# Substitutions in a minibinder against carbonic anhydrase 6

The target is carbonic anhydrase 6 from Opisthorchiidae.

Target sequence: MELKVLSAHLFSWILVGPLFVVHIKAAEWSYADTSKWPKDYPSCSGYYQSPIDLTYKDSVYAPQLGQITITNLSKVEQTTYKVTNNGHTVEVSFNEKQWKISLGSDEDPYYPIQMHFHWGGPTREGSEHLIGDLRHAMETHIVCYNGRLYKSKEEATSSPNGLAVVGILHEEDKLAQTEQTEFGKMGEFETALASITTTKESKNIAAFDLAGLLGQVDTTQYFRYQGSLTTPPCTQNVMWTVFTTFVPVTPAQLELLRGLRTSSSTPLQDNYRPVQPLNDPHSPLPRTVYRTISAANRFTHSWWSFVMLSFLACCSHGIL

Starting binder sequence: MPKTPAELADARAIIAFFVEYFRRQKPGRTREEVEAYVRDQFADVIDEADIARNRDLFDRAYGR

Predicted starting complex, target first:
């Protein structure tokens, strides 16, 4: 008699219980199938996603955007940066407000939070952005928050217009000397990679000069557009600046990155998102990509153009 | 529609850059792919006649 009443009471309790089933935490995302990201991260199916193919033909010339500048705000005698293998990339964490970046004519202060990298496996290039349908060997991202709009990186990261990302593209060059490469400006970074091969491992390195690192690019020559984080949650709050100067990376440096392991103990490589549409046909408003340099000026005045002009002049004299 | 000497020089500079770039950085691309690339990406600057006028640059890089 009492058993039947207990069974009915337990049944009622069970029916109420499913309404309080906590959402199972989102599955760990990976680069194995990026088309699955929107299931747990709806912003990844938004209309203003990154990366994109950056083209001269589909961009608007805007030289008034001005030069990118960087300032060291700290005079601390010695600081360190933390280098972490997070299973998706290697990340260098900056001390809050150590550096300030001005993104041209926009005079808002942007504070670098971290930098990280995207690269390919041994037979693939691994940049995220394309330049004119071309993938490049590696891409560096310097993630910053807007210090005028928000008081902290935590507030800014999920807030409208909260982030800016500076992208640097790399070509593989087996003849480059270490001091010509980005990693060559990062002090102990290359050595640290051997100590963080397992996901979640980290190592402190001596702070390096981020301004000296940016001295390797022409800070007047870039694309600018509004987009997103390129990883989940794919938040559409990022002002992108992608420099058009290619900084060399060596085959040995790429192999150091490929020595890192994912959380599944596979080689950490091919950690780039496929390009997203610039303008989705279903989007109510198009977005615009701006560029600070004309096509002709880029190929006659850049360091790449100088190398090519020297080659052409040499060939003209040698042929004649 | 005749191009000015400056327009001809600009087209040649762009073609010269990409012929050398692809040879050094993208050696798996064919000559025909490189020709198509510069036509598509710089269609407002480079036309079919520019490709033909700059045949010497392609011949030197691809041996044809």
């Amino acid at each position: 008699m009492e058993l039947k009443v207990l069974s009915a009471h337990l049944f009622s309790w069970i029916l109420v219980g499913p309404l309080f089933v906590v959402h199972i935490k989102a599955a760990e995302w990976s680069y194995a199938d990026t088309s699955k990201w929107p299931k747990d991260y709806p912003s990844c199916s938004g209309y203003y996603q990154s990366p994109i193919d950056l083209t001269y033909k589909d961009s608007v010339y805007a030289p008034q955007l001005g030069q990118i500048t960087i300032t060291n705000l700290s005079k601390v005698e010695q600081t360190t940066y933390k280098v972490t293998n997070n299973g998706h990339t290697v990340e260098v964490s900056f001390n809050e407000k150590q550096w300030k970046i001005s993104l041209g004519s926009d005079e808002d202060p942007y504070y670098p939070i971290q930098m990280h990298f995207h690269w390919g496996g041994p037979t693939r290039e691994g940049s995220e952005h394309l330049i004119g349908d071309l993938r490049h060997a590696m891409e560096t991202h310097i993630v910053c928050y807007n210090g005028r709009l928000y008081k902290s990186k935590e507030e800014a990261t999920s807030s409208p217009n909260g982030l800016a990302v500076v992208g640097i593209l790399h070509e593989e060059d087996k003849l480059a000397q270490t001091e010509q490469t980005e990693f060559g400006k990062m002090g102990e970074f290359e050595t640290a990679l051997a100590s963080i091969t397992t996901t979640k491992e980290s190592k402190n390195i001596a702070a390096f000069d981020l301004a000296g690192l940016l001295g390797q690019v022409d800070t007047t020559q870039y694309f600018r557009y509004q987009g997103s984080l390129t990883t989940p949650p794919c938040t559409q709050n990022v002002m992108w600046t992608v420099f058009t100067t290619f900084v060399p990376v060596t085959p040995a440096q790429l192999e150091l990155l490929r020595g890192l392991r994912t959380s599944s103990s596979t080689p950490l490589q091919d950690n780039y998102r496929p390009v997203q549409p610039l303008n989705d046909p279903h989007s109510p408003l198009p977005r615009t990509v701006y560029r600070t340099i004309s096509a002709a000026n880029r190929f006659t005045h850049s360091w790449w153009s100088f190398v090519m002009l020297s080659f052409l002049a040499c060939c003209s004299h040698g042929i004649l | 529609m005749p191009k000015t000497p400056a327009e001809l020089a600009d087209a040649r500079a762009i073609i010269a850059f990409f012929v050398e770039y692809f040879r050094r950085q993208k050696p798996g691309r064919t000559r025909e792919e490189v020709e198509a690339y510069v036509r598509d990406q710089f269609a407002d600057v480079i036309d079919e006649a520019d490709i033909a006028r700059n045949r010497d640059l392609f011949d030197r890089a691809y041996g044809r």

All structures and effects on binding described here are computational predictions, not laboratory measurements.

## 1. Ile14→Phe and Tyr37→Leu

In silico, the binder substitutions Ile14→Phe and Tyr37→Leu should greatly lower affinity relative to the starting design, which remains the incumbent. Originally, Ile14 in helix 1 rests against target Phe299, while Tyr37 in helix 2 touches target Leu134 and hydrogen-bonds to the Gly132 backbone. A leucine side chain cannot form that bond, but the candidate has no reliable placement, and neither substitution can be blamed alone.

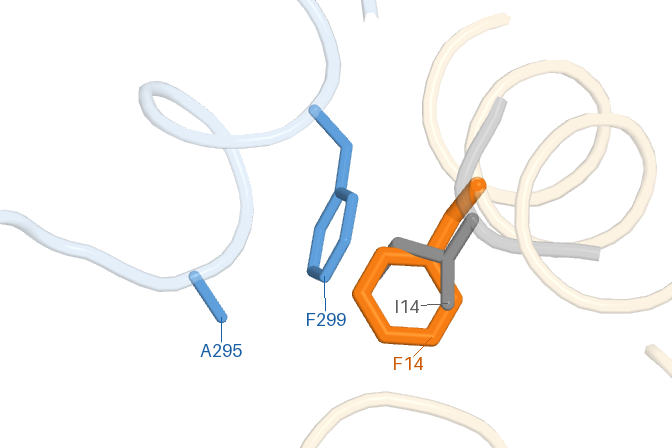
Ile14→Phe overlaid on the incumbent's pose, with the old side chain gray, the new one orange, and target Ala295 and Phe299 blue. Each close-up shows one of several predicted models, with close polar atoms joined by dashes; a bond that most other predictions lack is treated as absent in the text.

## 2. Gln25→Gly and Lys26→Glu

The candidate carrying Gln25→Gly and Lys26→Glu behaves as a severely compromised binder in prediction and is discarded. In the incumbent, Gln25 touches target Glu171, and Lys26, in the loop after helix 1, forms a salt bridge with target Glu125 and a hydrogen bond to the Arg135 backbone. No dependable complex emerges; charge repulsion and a loosened helix end are both plausible causes.

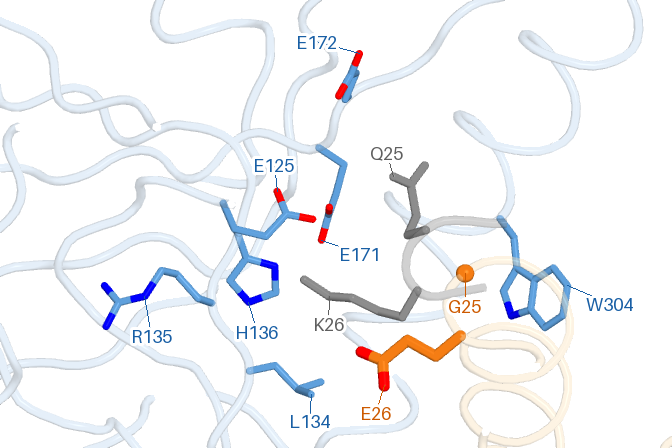
Gln25→Gly and Lys26→Glu near target Glu125, Arg135 and Glu171.

## 3. Gln41→Glu and Phe42→Tyr

For Gln41→Glu with Phe42→Tyr, predicted binding worsens, and the incumbent stays. Binder Gln41 ends helix 2 against target Gly132, while the adjoining loop residue Phe42 lies among target Tyr56, Ala295 and Phe299. An added charge and hydroxyl may be costly to bury here, although the candidate's position is too uncertain to tell.

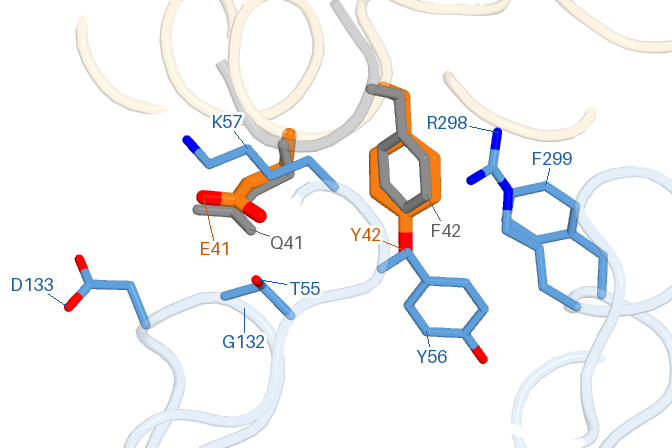
Gln41→Glu and Phe42→Tyr with target Tyr56, Lys57, Gly132 and Phe299.

## 4. Gln25→Tyr

Should Gln25→Tyr be adopted, the target is expected to be held much more tightly. Tyrosine preserves glutamine's contact with target Glu171 and extends to Asp173, which it both touches and hydrogen-bonds. Its rigid ring and terminal hydroxyl probably suit this acidic patch by combining contact surface with a well-placed donor. This candidate becomes the incumbent.

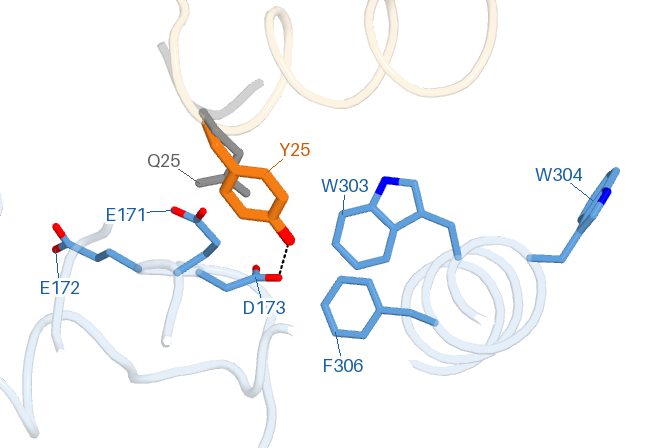
Gln25→Tyr beside target Glu171, Glu172 and Asp173.

## 5. Tyr25→Val

With Tyr25→Val, the direction of predicted binding is downward. The short, nonpolar valine still meets target Glu171 but no longer reaches Asp173. Binder Arg24 also loses its salt bridge to that aspartate, and binder Tyr21 loses its hydrogen bond to target His136 and its contact with Phe246. Tyr25, which is retained, may therefore help position its neighbours.

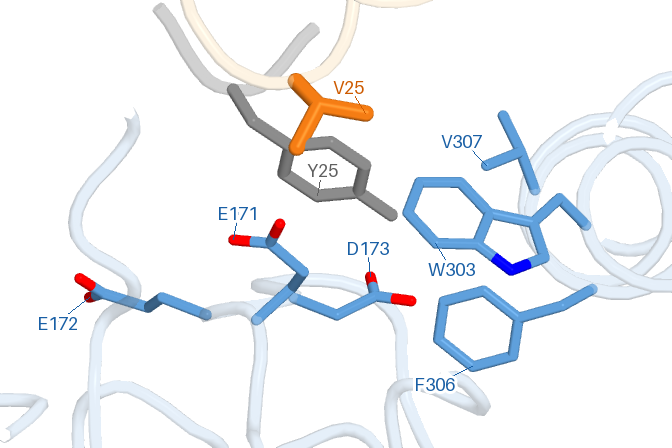
Tyr25→Val beside target Glu171 and Asp173.

## 6. Arg24→Phe

In silico, Arg24→Phe should sharply lower affinity. From helix 1, the new ring contacts target Asp173, Leu175 and Ser310, but cannot reproduce arginine's salt bridge with Asp173. The hydrogen bond from binder Tyr21 to target His136 also disappears. Nonpolar contact appears to be a poor exchange for charge pairing here, and Arg24 stays.

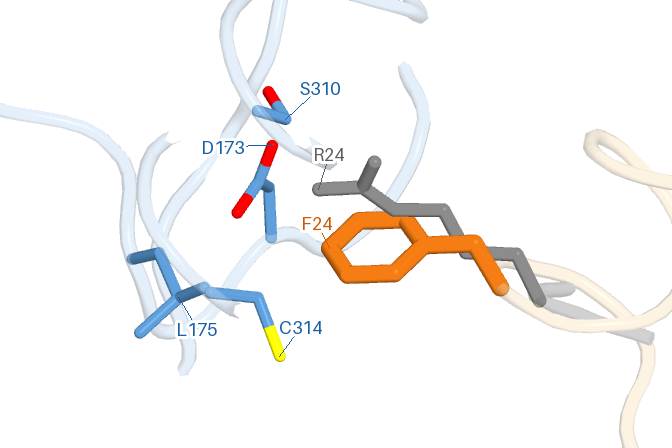
Arg24→Phe with target Asp173, Leu175 and Ser310.

## 7. Phe22→Met

The Phe22→Met candidate is modelled as a binder roughly equivalent to the incumbent. Either side chain lies against target Leu134, suggesting that this helix 1 position needs hydrophobic surface more than aromaticity. Binder Lys26 gains contact with target Leu134 and a salt bridge to Glu171, while binder Tyr21 parts from Leu134. Without a clear gain, Phe22 is kept.

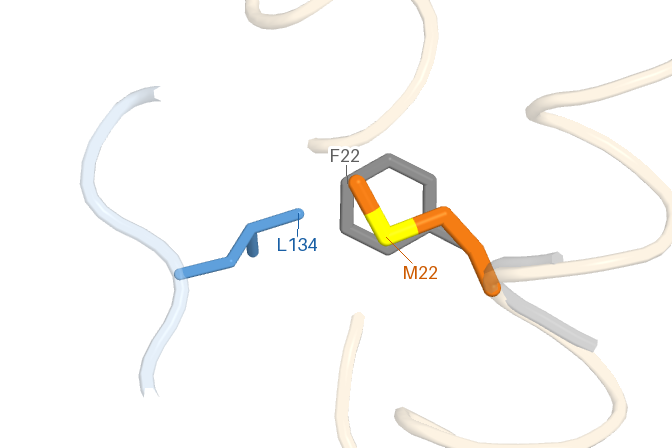
Phe22→Met against target Leu134.

## 8. Tyr25→His and Phe42→His

When Tyr25→His accompanies Phe42→His, computed binding worsens greatly, and neither is kept. The smaller, polar imidazole may replace neither Tyr25's reach to target Asp173 nor Phe42's hydrophobic contact with target Tyr56, Ala295 and Phe299. The candidate cannot be placed with confidence, so its contacts offer no test of this reading.

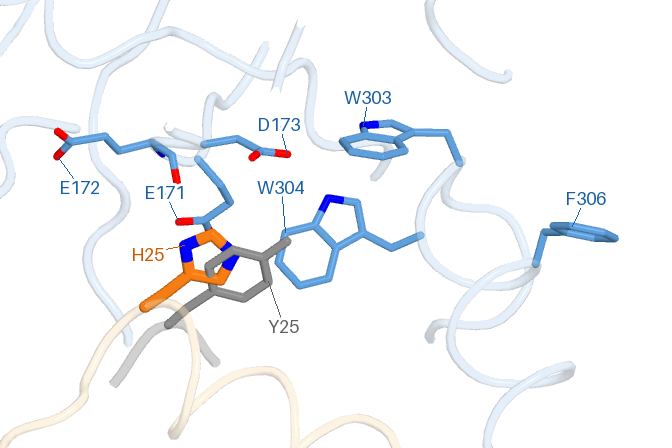
Tyr25→His near target Glu171 and Asp173.

## 9. Phe42→His

Should Phe42→His be adopted alone, the target is predicted to be held more weakly. Histidine keeps target Tyr56 but exchanges Ala295 and Phe299 for Arg298. Binder Ile14 likewise trades Phe299 for Arg298, binder Asp44 forms a salt bridge with that arginine, and binder Val45 meets target Ala295. These gains apparently fail to offset the lost hydrophobic contacts, and Phe42 stays. The decline is milder than for candidate 8, implying that His25 added to the damage there.

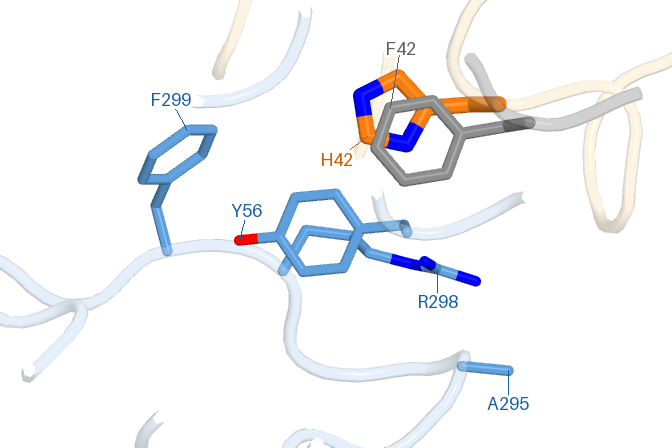
Phe42→His among target Tyr56, Ala295, Arg298 and Phe299.

## 10. Ile14→Trp and Tyr25→Asn

Ile14→Trp with Tyr25→Asn sends predicted binding steeply downward, leaving the incumbent in place. Tryptophan retains target Phe299 and adds Tyr56, Ile293 and Ser294, but the binder shifts, and its Phe18 and Phe42 both leave Phe299. Asparagine touches target Glu171 without reaching Asp173. Excess bulk at position 14 and insufficient length at 25 could each contribute.

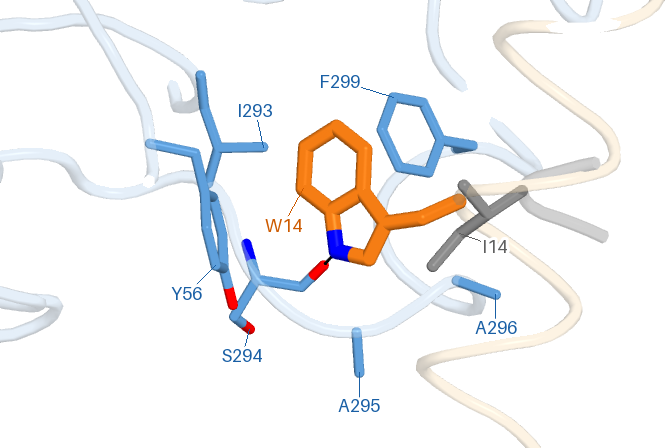
Ile14→Trp with target Tyr56, Ile293, Ser294 and Phe299.

## 11. Phe18→Asp and Tyr21→Met

In silico, Phe18→Asp and Tyr21→Met, both in helix 1, should lower affinity. Asp18 replaces contact with target Phe299 by a salt bridge to Arg298. Met21 touches target Leu134 and Trp304 but lacks tyrosine's hydrogen bonds to His136 and Glu171. The binder also moves, separating its Ile14 and Phe42 from Phe299. The combined losses seem to outweigh the new charge pair, and the candidate is dropped.

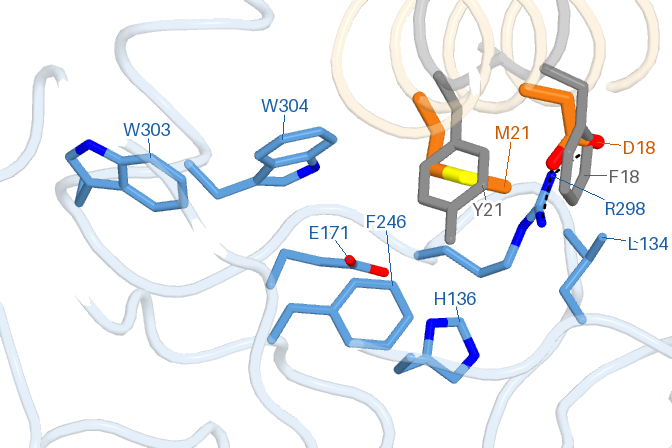
Phe18→Asp and Tyr21→Met with target His136, Glu171, Arg298 and Trp304.

## 12. Phe18→Tyr and Val45→Ala

The candidate with Phe18→Tyr and Val45→Ala behaves as an improved binder in prediction. Where Phe18 met target Phe299, Tyr18 lies against Arg298 and hydrogen-bonds to it. In the binder loop, Val45 had no persistent contact, and Ala45 only grazes target Ala295. Elsewhere, binder Arg24 gains target Ser310 and binder Tyr37 bonds to the target's Ile131 backbone, although binder Phe42 loses Phe299. The added hydroxyl offers a plausible explanation, but neither substitution is tested alone. Both pass into the new incumbent.

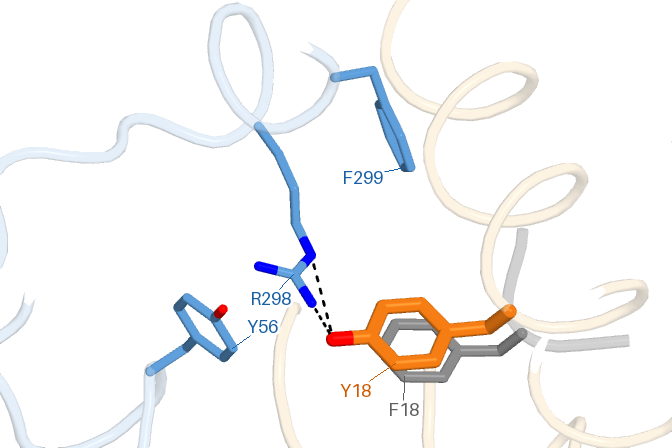
Phe18→Tyr with target Tyr56, Arg298 and Phe299.

## 13. Lys26→Glu

For Lys26→Glu alone, modelled binding worsens drastically, and no credible bound arrangement is found. The incumbent's lysine pairs with target Glu125, leans on Leu134 and hydrogen-bonds to the Arg135 backbone. Glutamate removes the donor and probably turns attraction into repulsion. This reversal could by itself account for candidate 2, although the background differs. Lys26 is retained.

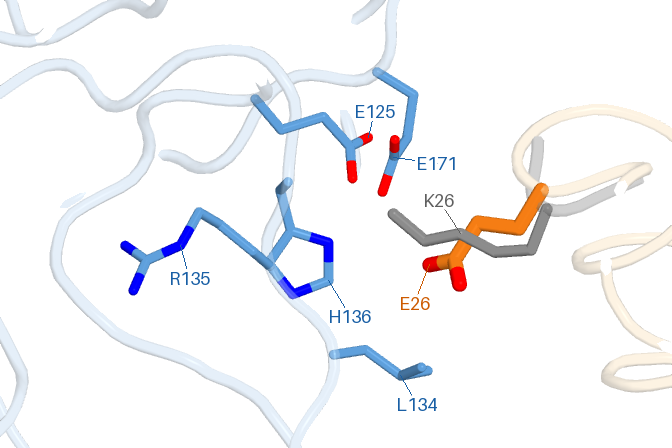
Lys26→Glu overlaid on the incumbent's pose, near target Glu125, Leu134 and Arg135.

## 14. Ala13→Met and Phe17→Val

Should Ala13→Met and Phe17→Val be adopted, the target is expected to be held far more weakly. Within helix 1, Met13 makes fuller contact with target Phe299 than alanine does, and Val17 keeps phenylalanine's partners, Phe299 and Trp303. These local contacts do not explain the decline. Valine may bury less surface, and despite new salt bridges elsewhere, binder Asp10 and Ile14 lose target Ala296 and Ala295 respectively, while binder Tyr18 loses its hydrogen bond to target Arg298. The incumbent stands.

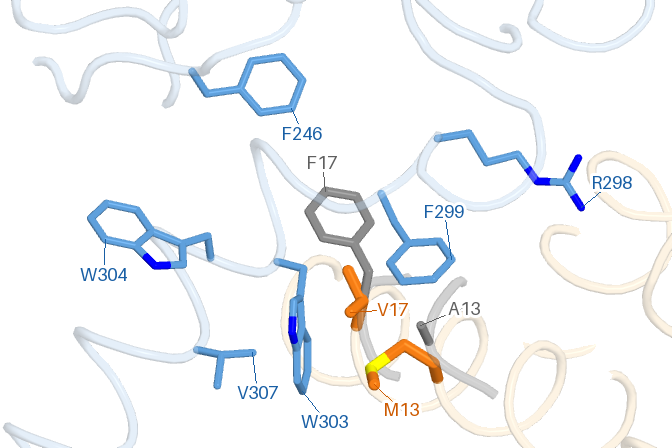
Ala13→Met and Phe17→Val with target Arg298, Phe299 and Trp303.

## 15. Glu20→Phe and Tyr21→Arg

With Glu20→Phe and Tyr21→Arg, the direction of computed binding is sharply downward, and neither is adopted. On the incumbent's helix 1, Glu20 touches target Val307, while Tyr21 fits against target Leu134 and Phe246 and hydrogen-bonds to His136 and Glu171. A flexible, charged arginine may suit this partly hydrophobic site poorly, but the placement is unreliable and the substitutions' effects cannot be separated.

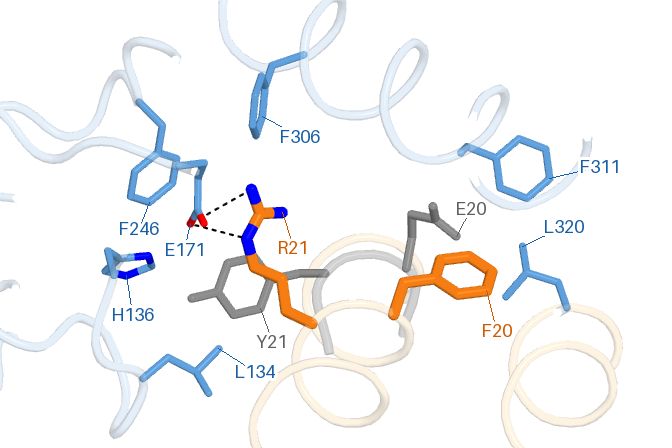
Glu20→Phe and Tyr21→Arg with target Leu134, His136, Glu171 and Phe246.

## The final design and the target's preferences

The best design is candidate 12, which carries Phe18→Tyr, Gln25→Tyr and Val45→Ala and is predicted to bind far better than the starting design.

Final binder sequence: MPKTPAELADARAIIAFYVEYFRRYKPGRTREEVEAYVRDQFADAIDEADIARNRDLFDRAYGR

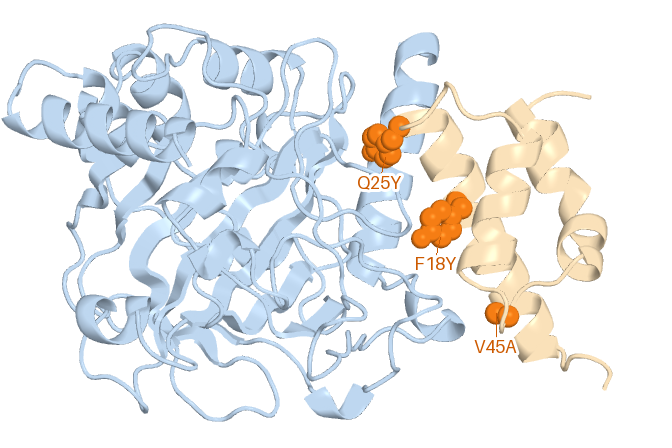
The final complex, with the target pale blue, the binder pale orange and side chains that differ from the start as orange spheres.

The predictions favor a binder that meets the target's acidic residues with positive charges and hydrogen-bond donors around the end of helix 1. The clearest evidence, from single substitutions, supports arginine at 24 for target Asp173, tyrosine at 25 spanning Glu171 and Asp173, and lysine at 26 for Glu125. Hydrophobic side chains are favored at binder position 42, where phenylalanine outperforms histidine beside target Tyr56, and suit position 22, where phenylalanine or methionine serves against target Leu134.

Paired substitutions give more tentative support to binder Ile14 and Phe17 against target Phe299, and to tyrosines that combine ring contact with hydrogen bonding: position 18 for target Arg298, 21 for His136 and Glu171, and 37 for the Ile131–Gly132 backbone. The predictions argue against reversing the charge at 26, removing it at 24, shortening the side chain at 25, or accepting new contacts at the expense of those that neighbouring residues already make.